Designing a nanobody against a Burkholderia NIPSNAP protein

Our target is a NIPSNAP domain-containing protein from Burkholderia. The site spans helices and strands, with both hydrophobic and charged side chains.

Here is the target: MFIEHRTYTIRPGKTLEYLDLYGRLGWPAHSEHSVCKGHYYSDVGQLCRVVSMWEYESLEDRAKRGAALRADPRWQEVIPQIASLVTDIQSNLLLPSSFWEETRK

And here is our starting binder, a nanobody: EVQLVESGGGLVQAGGSLRLSCAASGSIIFREEERWYRQAPGKQRELVASIELSGYKKYVDSVKGRFTISRDNAENTLYLQMNSLKPEDTAVYYCWDRPVFSTPPGYWGQGTQVTVSS

Here is the predicted structure of the unmutated complex.
Amino acid sequence: MFIEHRTYTIRPGKTLEYLDLYGRLGWPAHSEHSVCKGHYYSDVGQLCRVVSMWEYESLEDRAKRGAALRADPRWQEVIPQIASLVTDIQSNLLLPSSFWEETRK
Amino acid sequence: EVQLVESGGGLVQAGGSLRLSCAASGSIIFREEERWYRQAPGKQRELVASIELSGYKKYVDSVKGRFTISRDNAENTLYLQMNSLKPEDTAVYYCWDRPVFSTPPGYWGQGTQVTVSS
């Protein structure tokens, strides 16, 4: 099990527009194919950031879920609109710390 | 529309090195995954190396320790550093790119010839 931590930088002044569009049109498809552990946006500090965390059982699981999402007509339809609002994307693959994993059990 | 252009191929003696480049043009912004493939005459195209947005890299066993995939985001360019080349590495090398905001399938380059002489 690991977490993919994605950070999107949104065009200045467009964060709420991005969230409205993604929440209405993208989220239904994305959440059906993948397990979201959190979805947030920055209000203070480094502005224009949208952060999401996605849980996968393995790299193979991530590849299968990614392929299913890319094939989803709902996702394919919303992508051009979202793409125009994003100026940078970062992705990190994270493992749980051992003490944290033990606490969760 | 994304256009991918490979360069850096050529003729090299065994034991030598080459650096392949794949420059992306057009409106492509963000890459979810990029790959190098190769195809020798009469053989199927095979995956050589891949790099993901996260920086996670994979290699086929036959090139591990000799080839390095890397990306320069500022120059919008994918690289394959090929060291300790062997005649068996002779092939047409292709880059492939799947943008974050794309529908399947991804985009292919036209290929660059690598010839390793003994």

Every structure and binding effect we discuss is computed, and none is measured. Numbering runs sequentially along each chain, without an antibody scheme. Mutations are always in the binder's loops, CDR1 to CDR3, and each mutant is built from and compared with the best so far, which we call the working design.

We begin with Tyr56Leu + Phe101Tyr. Tyr56, in CDR2, rests on target Leu59, while Phe101, in CDR3, sits among target Ile79, Ile82, Ala83, Val86 and Ile89. Predicted binding after these mutations is greatly reduced. No reliable bound structure emerges. Tyrosine's hydroxyl may be costly to bury in such an oily patch, but either mutation could be responsible.

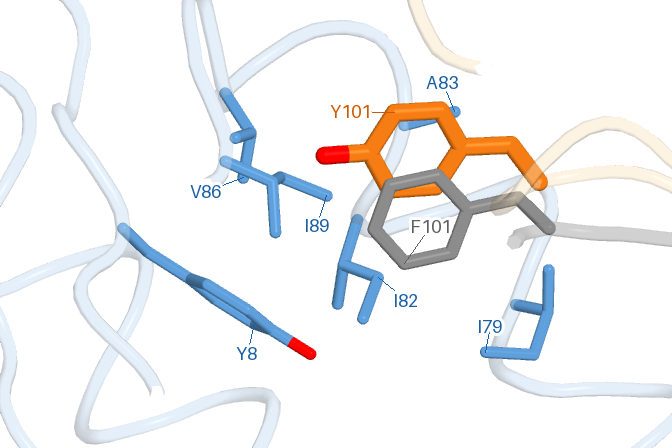
Phe101Tyr near target Ile79, Ile82 and Ile89, with the old side chain gray, the new one orange and target residues blue. Only one of the repeated predictions is pictured each time, with dashes for its possible hydrogen bonds; a bond that most other predictions lack is treated as absent in the text.

Next is Glu52Gln + Leu53Phe, both in CDR2. Glu52 forms a salt bridge with target Arg62, and Leu53 lies against target Ile89 and Ser91. The computed effect on binding is strongly negative. The binder's placement is uncertain, so we can only suspect the lost charge or the bulkier ring.

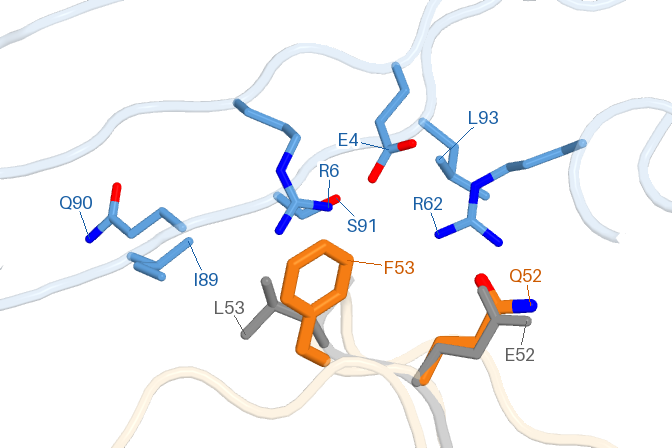
Glu52Gln + Leu53Phe, overlaid on the earlier pose, near target Arg62, Ile89 and Ser91.

Phe30Ile + Leu53Phe repeats that change beside target Ile89 and Ser91, and removes a CDR1 ring lying along target Val86, Thr87, Asp88 and Ile89. The pair seems to diminish predicted affinity sharply, and yields no dependable pose. Leu53Phe is now a recurring suspect, though we have not seen it alone.

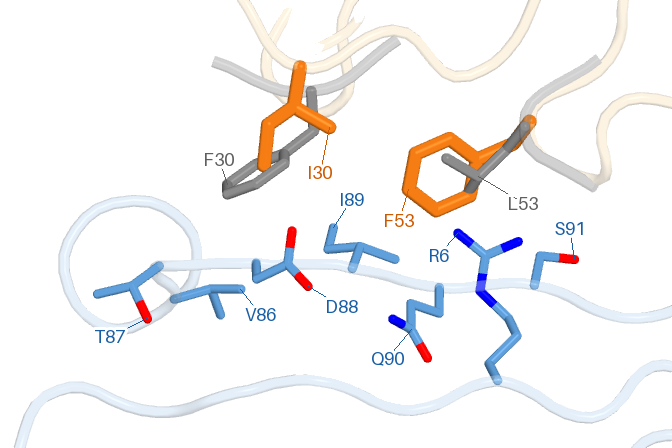
Phe30Ile + Leu53Phe, overlaid on the earlier pose, along target Val86 through Ser91.

Now take Phe30Leu + Glu32Asp. Phe30 covers target Val86 through Ile89, and Glu32, also in CDR1, makes salt bridges to target Arg6 and Arg62, despite the like charge of target Glu4 nearby. All told, this variant is predicted to bind far more weakly. Its contacts are unresolved, but aspartate, one carbon shorter, might struggle to reach both arginines.

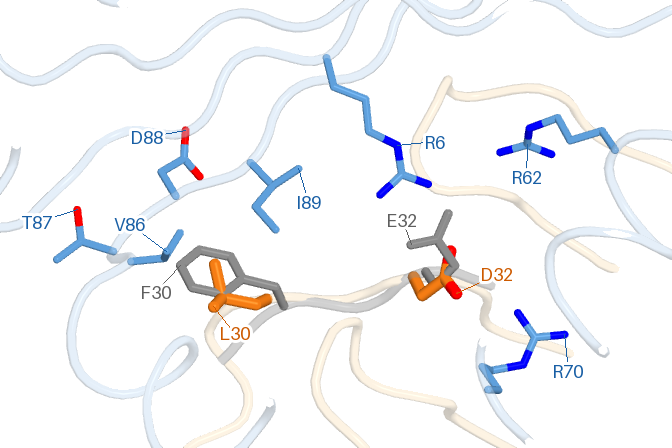
Phe30Leu + Glu32Asp with target Arg6, Arg62 and Val86 through Ile89.

In Phe101Tyr + Ser102Val, we alter the ring in the target's hydrophobic patch and a neighbor that only grazes target Ile79. Modelled binding afterward is much reduced, with no convincing complex. The buried hydroxyl is again a plausible cause, although branched valine could also constrain the loop.

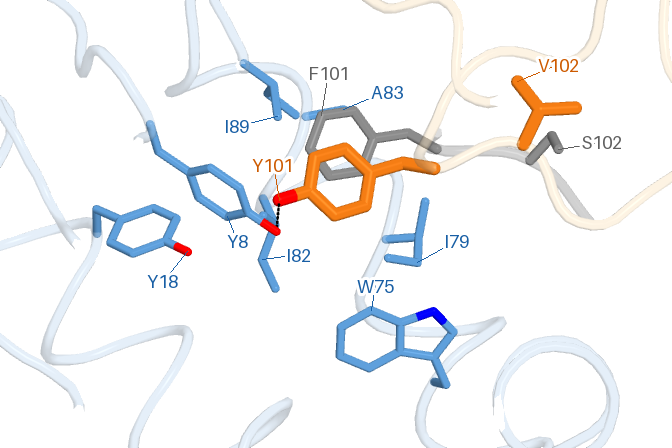
Phe101Tyr + Ser102Val among target Trp75, Ile79, Ile82 and Ile89.

Glu32His + Leu53Ile replaces the acid paired with target Arg6 and Arg62, and reshapes the side chain on target Ile89 and Ser91. The predicted effect is heavily negative. We have no trustworthy structure to inspect, but histidine carries no negative charge, so lost salt bridges are a reasonable guess.

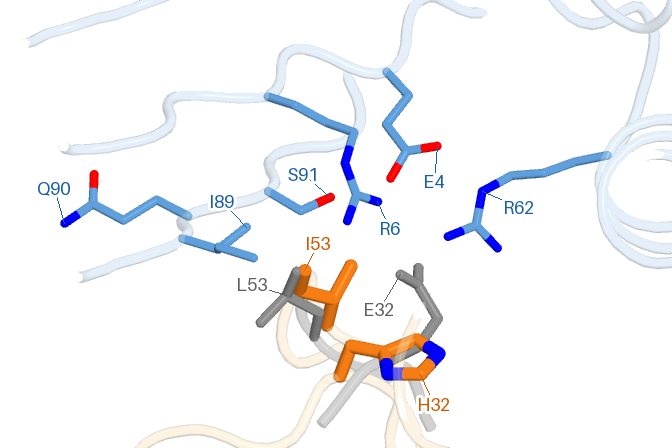
Glu32His + Leu53Ile, overlaid on the earlier pose, near target Arg6, Arg62 and Ser91.

Consider Ser54Thr + Val100Tyr. Ser54 touches target Ser91 and Leu93, and Val100 meets target Ile89. These mutations appear to cut computed affinity severely, leaving the binding geometry unsettled. Both add bulk against the target's strands, where there may be little room.

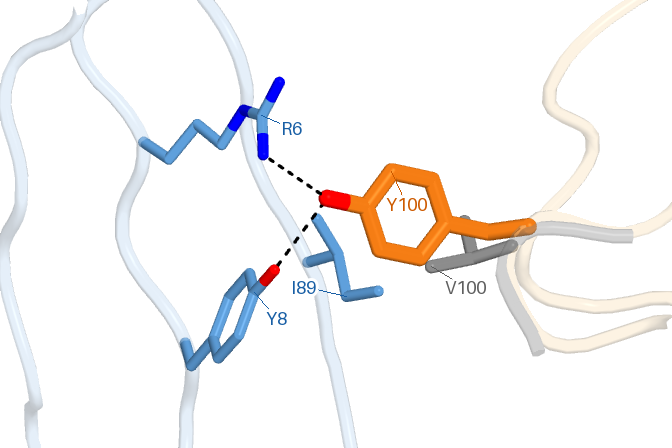
Val100Tyr beside target Arg6, Tyr8 and Ile89.

With Phe30Leu + Arg98Gly, we change the ring along target Val86 through Ile89 and remove a CDR3 arginine that presses against target Arg70, positive against positive. Overall, the mutant is expected to bind much more weakly. It cannot be placed reliably. Any relief from repulsion may be outweighed by glycine's flexibility, lost packing or a poorly fitting leucine.

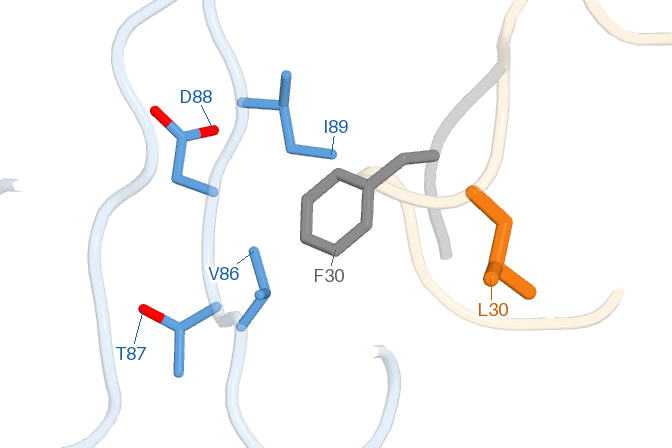
Phe30Leu, overlaid on the earlier pose, along target Val86 through Ile89.

Then comes Tyr56Ile + Pro104Asn. Tyr56 contacts target Leu59, and Pro104 leans on target Arg70. Predicted binding after this pair is about unchanged. Ile56 now meets target Leu93, Asn104 has no lasting partner, and binder Phe101 picks up target Tyr8. Both positions may have some latitude, or the effects may cancel. We stay with the starting sequence.

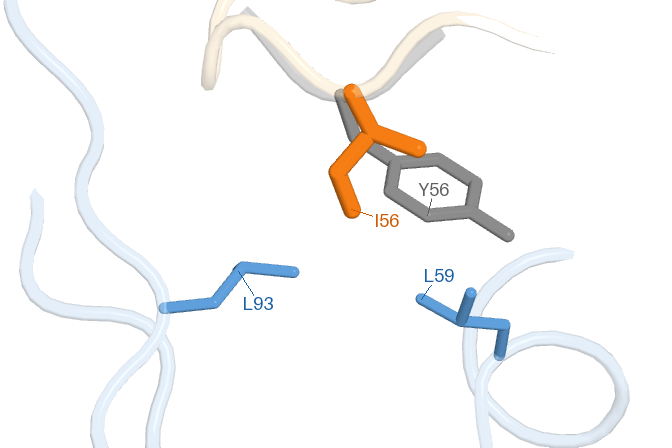
Tyr56Ile with target Leu59 and Leu93.

Phe30Ala + Arg98Leu revisits the ring on target Val86 through Ile89 and the arginine against target Arg70. The computed effect on binding is positive, and this becomes the working design. Ala30 touches only target Ile89, while binder Ile29 settles onto target Thr87 and Asp88. Leu98 keeps the contact with target Arg70, though binder Pro104 loses it. Leucine plausibly preserves packing without repulsion, and alanine may make room for its neighbor, but we cannot divide the credit.

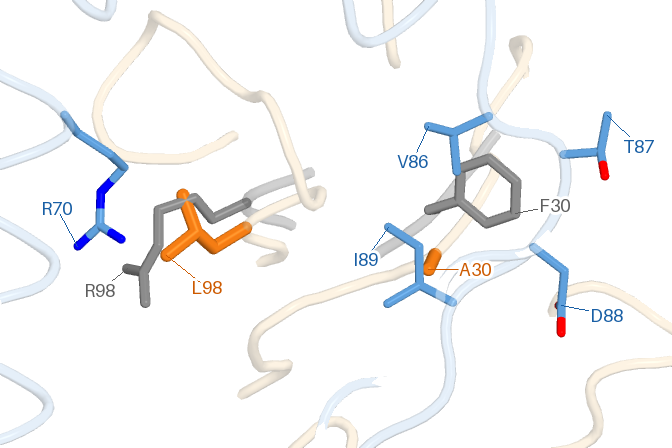
Phe30Ala + Arg98Leu with target Arg70 and Val86 through Ile89.

On that background we try Leu53Gly + Ser54Leu. Here Leu53 rests on target Ser91, and Ser54 on target Ser91 and Leu93. The pair seems to lower predicted affinity greatly. Gly53 makes no stable contact, and Leu54 turns to target Glu4 and Arg62. Binder Ile29 gains target Ile89, while binder Thr103 leaves target Gln76. Giving up strand contacts to put a greasy group beside charges is probably a poor trade.

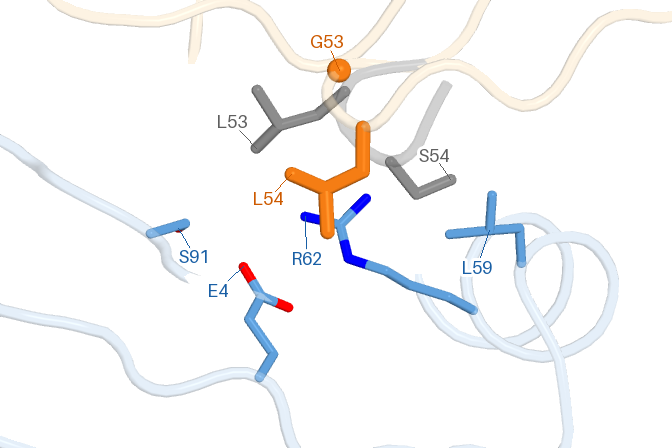
Leu53Gly + Ser54Leu near target Glu4, Arg62 and Ser91, with the old binder overlaid on the new pose.

Leu53Asp + Val100Leu changes the residues lying on target Ser91 and Ile89, respectively. All told, this variant binds far more weakly in the prediction. No clear pose is found. Aspartate may pay a price for shedding water, or the larger leucine may crowd the strand.

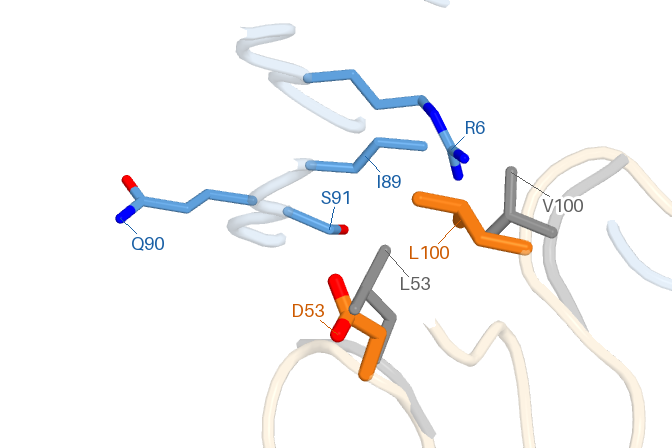
Leu53Asp + Val100Leu, overlaid on the earlier pose, near target Ile89 and Ser91.

We turn to Glu34Met + Glu52Tyr. Glu34 has no regular target partner, and Glu52 by now only brushes target Leu59 and Arg62. Predicted binding after these mutations is improved, and both join the working design. Tyr52 lies against target Leu59, Met34 still makes no lasting contact, and binder Lys58 gains a salt bridge to target Glu60. The ring may offer better packing, and removing two acids may ease the approach to that glutamate. The contacts show no direct role for Met34.

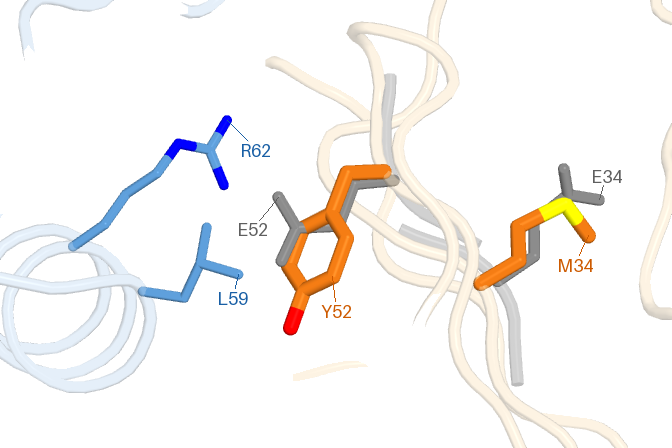
Glu34Met + Glu52Tyr with target Leu59 and Arg62.

In Phe101Leu + Ser102Gly, we replace the ring in the target's hydrophobic patch and a serine that now skims target Arg70. The modelled effect is strongly negative. Leu101 holds most of the patch but misses target Val86, and Gly102 has no steady partner. Binder Ala30 and Thr103 also lose target Ile89 and Gln76, respectively. Leucine may underfill the space, and glycine may loosen the loop.

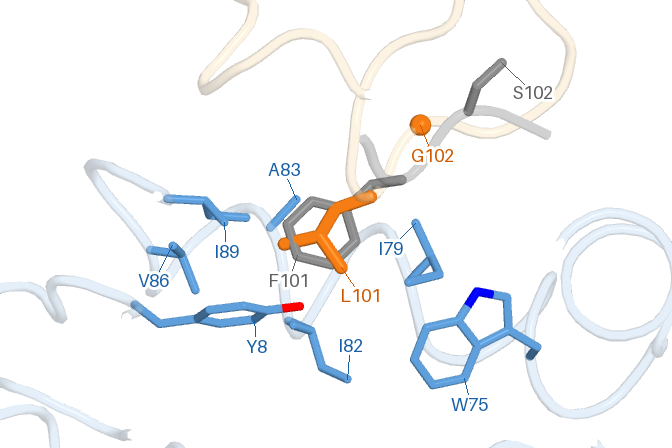
Phe101Leu + Ser102Gly among target Ile79, Ile82, Val86 and Ile89.

Tyr56Glu + Leu98Arg puts charges in place of the residues touching target Leu59 and Arg70. This appears to diminish computed affinity drastically, and gives no credible complex. Arginine presumably restores the old repulsion, while glutamate is an unlikely partner for a leucine that sits next to target Glu60.

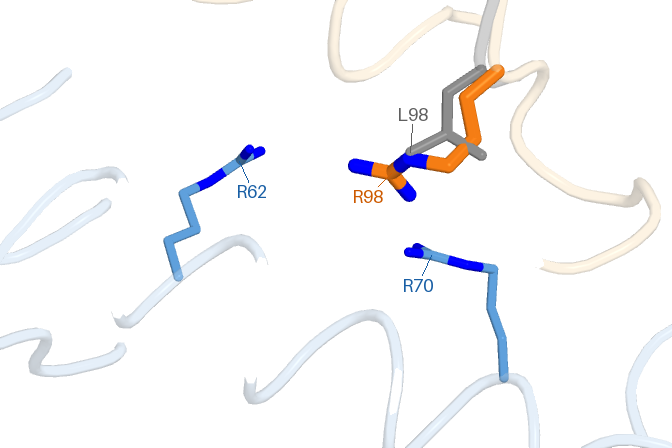
Leu98Arg, overlaid on the earlier pose, near target Arg62 and Arg70.

Now look at Ile29Leu + Val100Pro. Ile29 currently sits on target Val86 and Thr87, and Val100 on target Ile89. On balance, the mutant is predicted to bind much more weakly. Leu29 slides to target Thr87 and Asp88. Pro100 still touches target Ile89, which gains binder Leu53 but loses binder Ala30. These modest shifts hardly explain so large a drop, though proline might strain the loop.

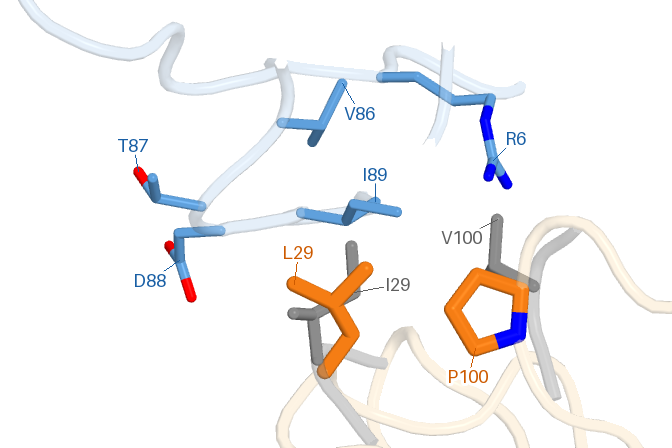
Ile29Leu + Val100Pro along target Val86 through Ile89.

Tyr52Val + Leu98Val shortens the side chains resting on target Leu59 and Arg70. Expected binding afterward is greatly reduced. The new contacts cannot be read with confidence, but valine may simply lack the reach at one or both positions.

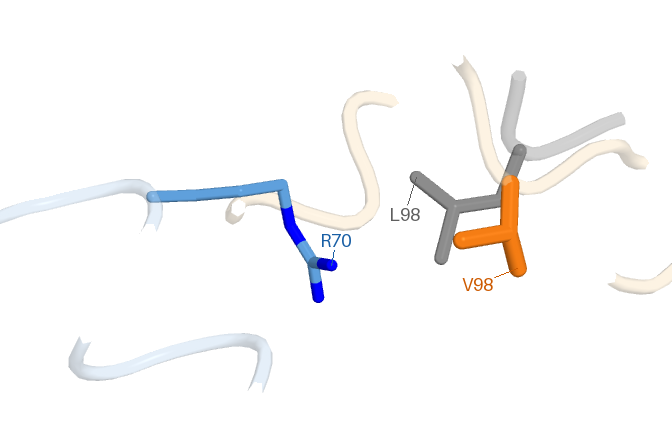
Leu98Val, overlaid on the earlier pose, beside target Arg70.

In Leu53Asp + Pro105Ala, we change the leucine on target Ser91 and a proline at the edge of target Arg70. The predicted effect is steeply negative. The binder shifts: Asp53 pairs with target Arg62, Ala105 has no steady contact, and binder Tyr52 and Tyr56 reach target Ala63 and Glu60. Binder Glu32 abandons target Arg6 and Arg62 for Arg70. The new acid may compete for an arginine and disrupt a more favorable arrangement.

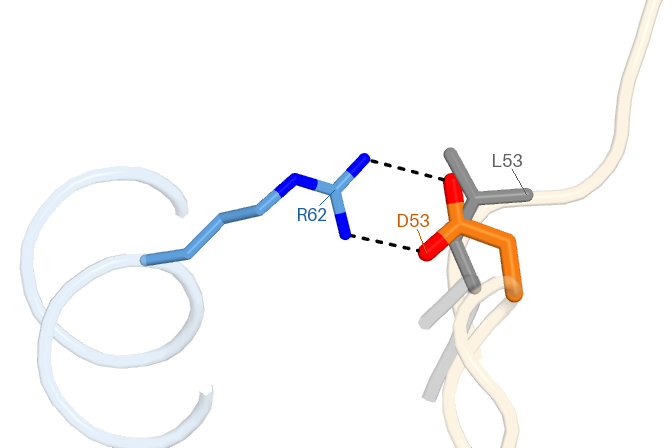
Leu53Asp beside target Arg62, with the old binder overlaid on the new pose.

The best design overall therefore carries Phe30Ala + Glu34Met + Glu52Tyr + Arg98Leu. It is predicted to bind far better than the start, with moderate confidence in the modelled interface.

Its sequence is: EVQLVESGGGLVQAGGSLRLSCAASGSIIAREEMRWYRQAPGKQRELVASIYLSGYKKYVDSVKGRFTISRDNAENTLYLQMNSLKPEDTAVYYCWDLPVFSTPPGYWGQGTQVTVSS

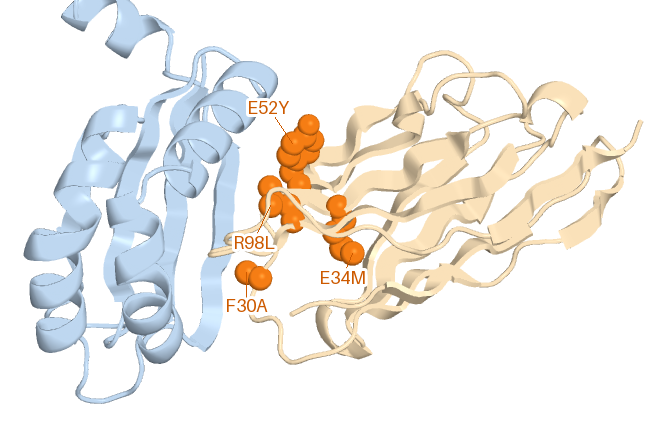
The whole final complex, with the target pale blue, the binder pale orange and side chains that differ from the start as orange spheres.

So what does this target want? Our mutations came in pairs, so preferences at single positions remain inferences. The predictions favor phenylalanine at binder position 101, filling the hydrophobic patch around target Ile79, Ile82 and Ile89, with compact Val100 beside it. They favor glutamate at 32, long enough to bridge target Arg6 and Arg62. Along the target's strands, they favor binder Ile29 with a small Ala30, and Leu53 with a small Ser54. Against the helices, they favor an uncharged leucine at 98 on target Arg70 and tyrosine at 52 on target Leu59, with binder Lys58 pairing with target Glu60. Binder position 56 seems to accept tyrosine or isoleucine.

The same predictions argue against a hydroxyl or a smaller side chain at binder position 101, a shorter or uncharged residue at 32, extra bulk at 54 or 100, an acid at 53 or 56, and a positive charge facing target Arg70. Every mutant that replaces Leu53, or brings glycine or proline into these loops, is also predicted to bind far more weakly.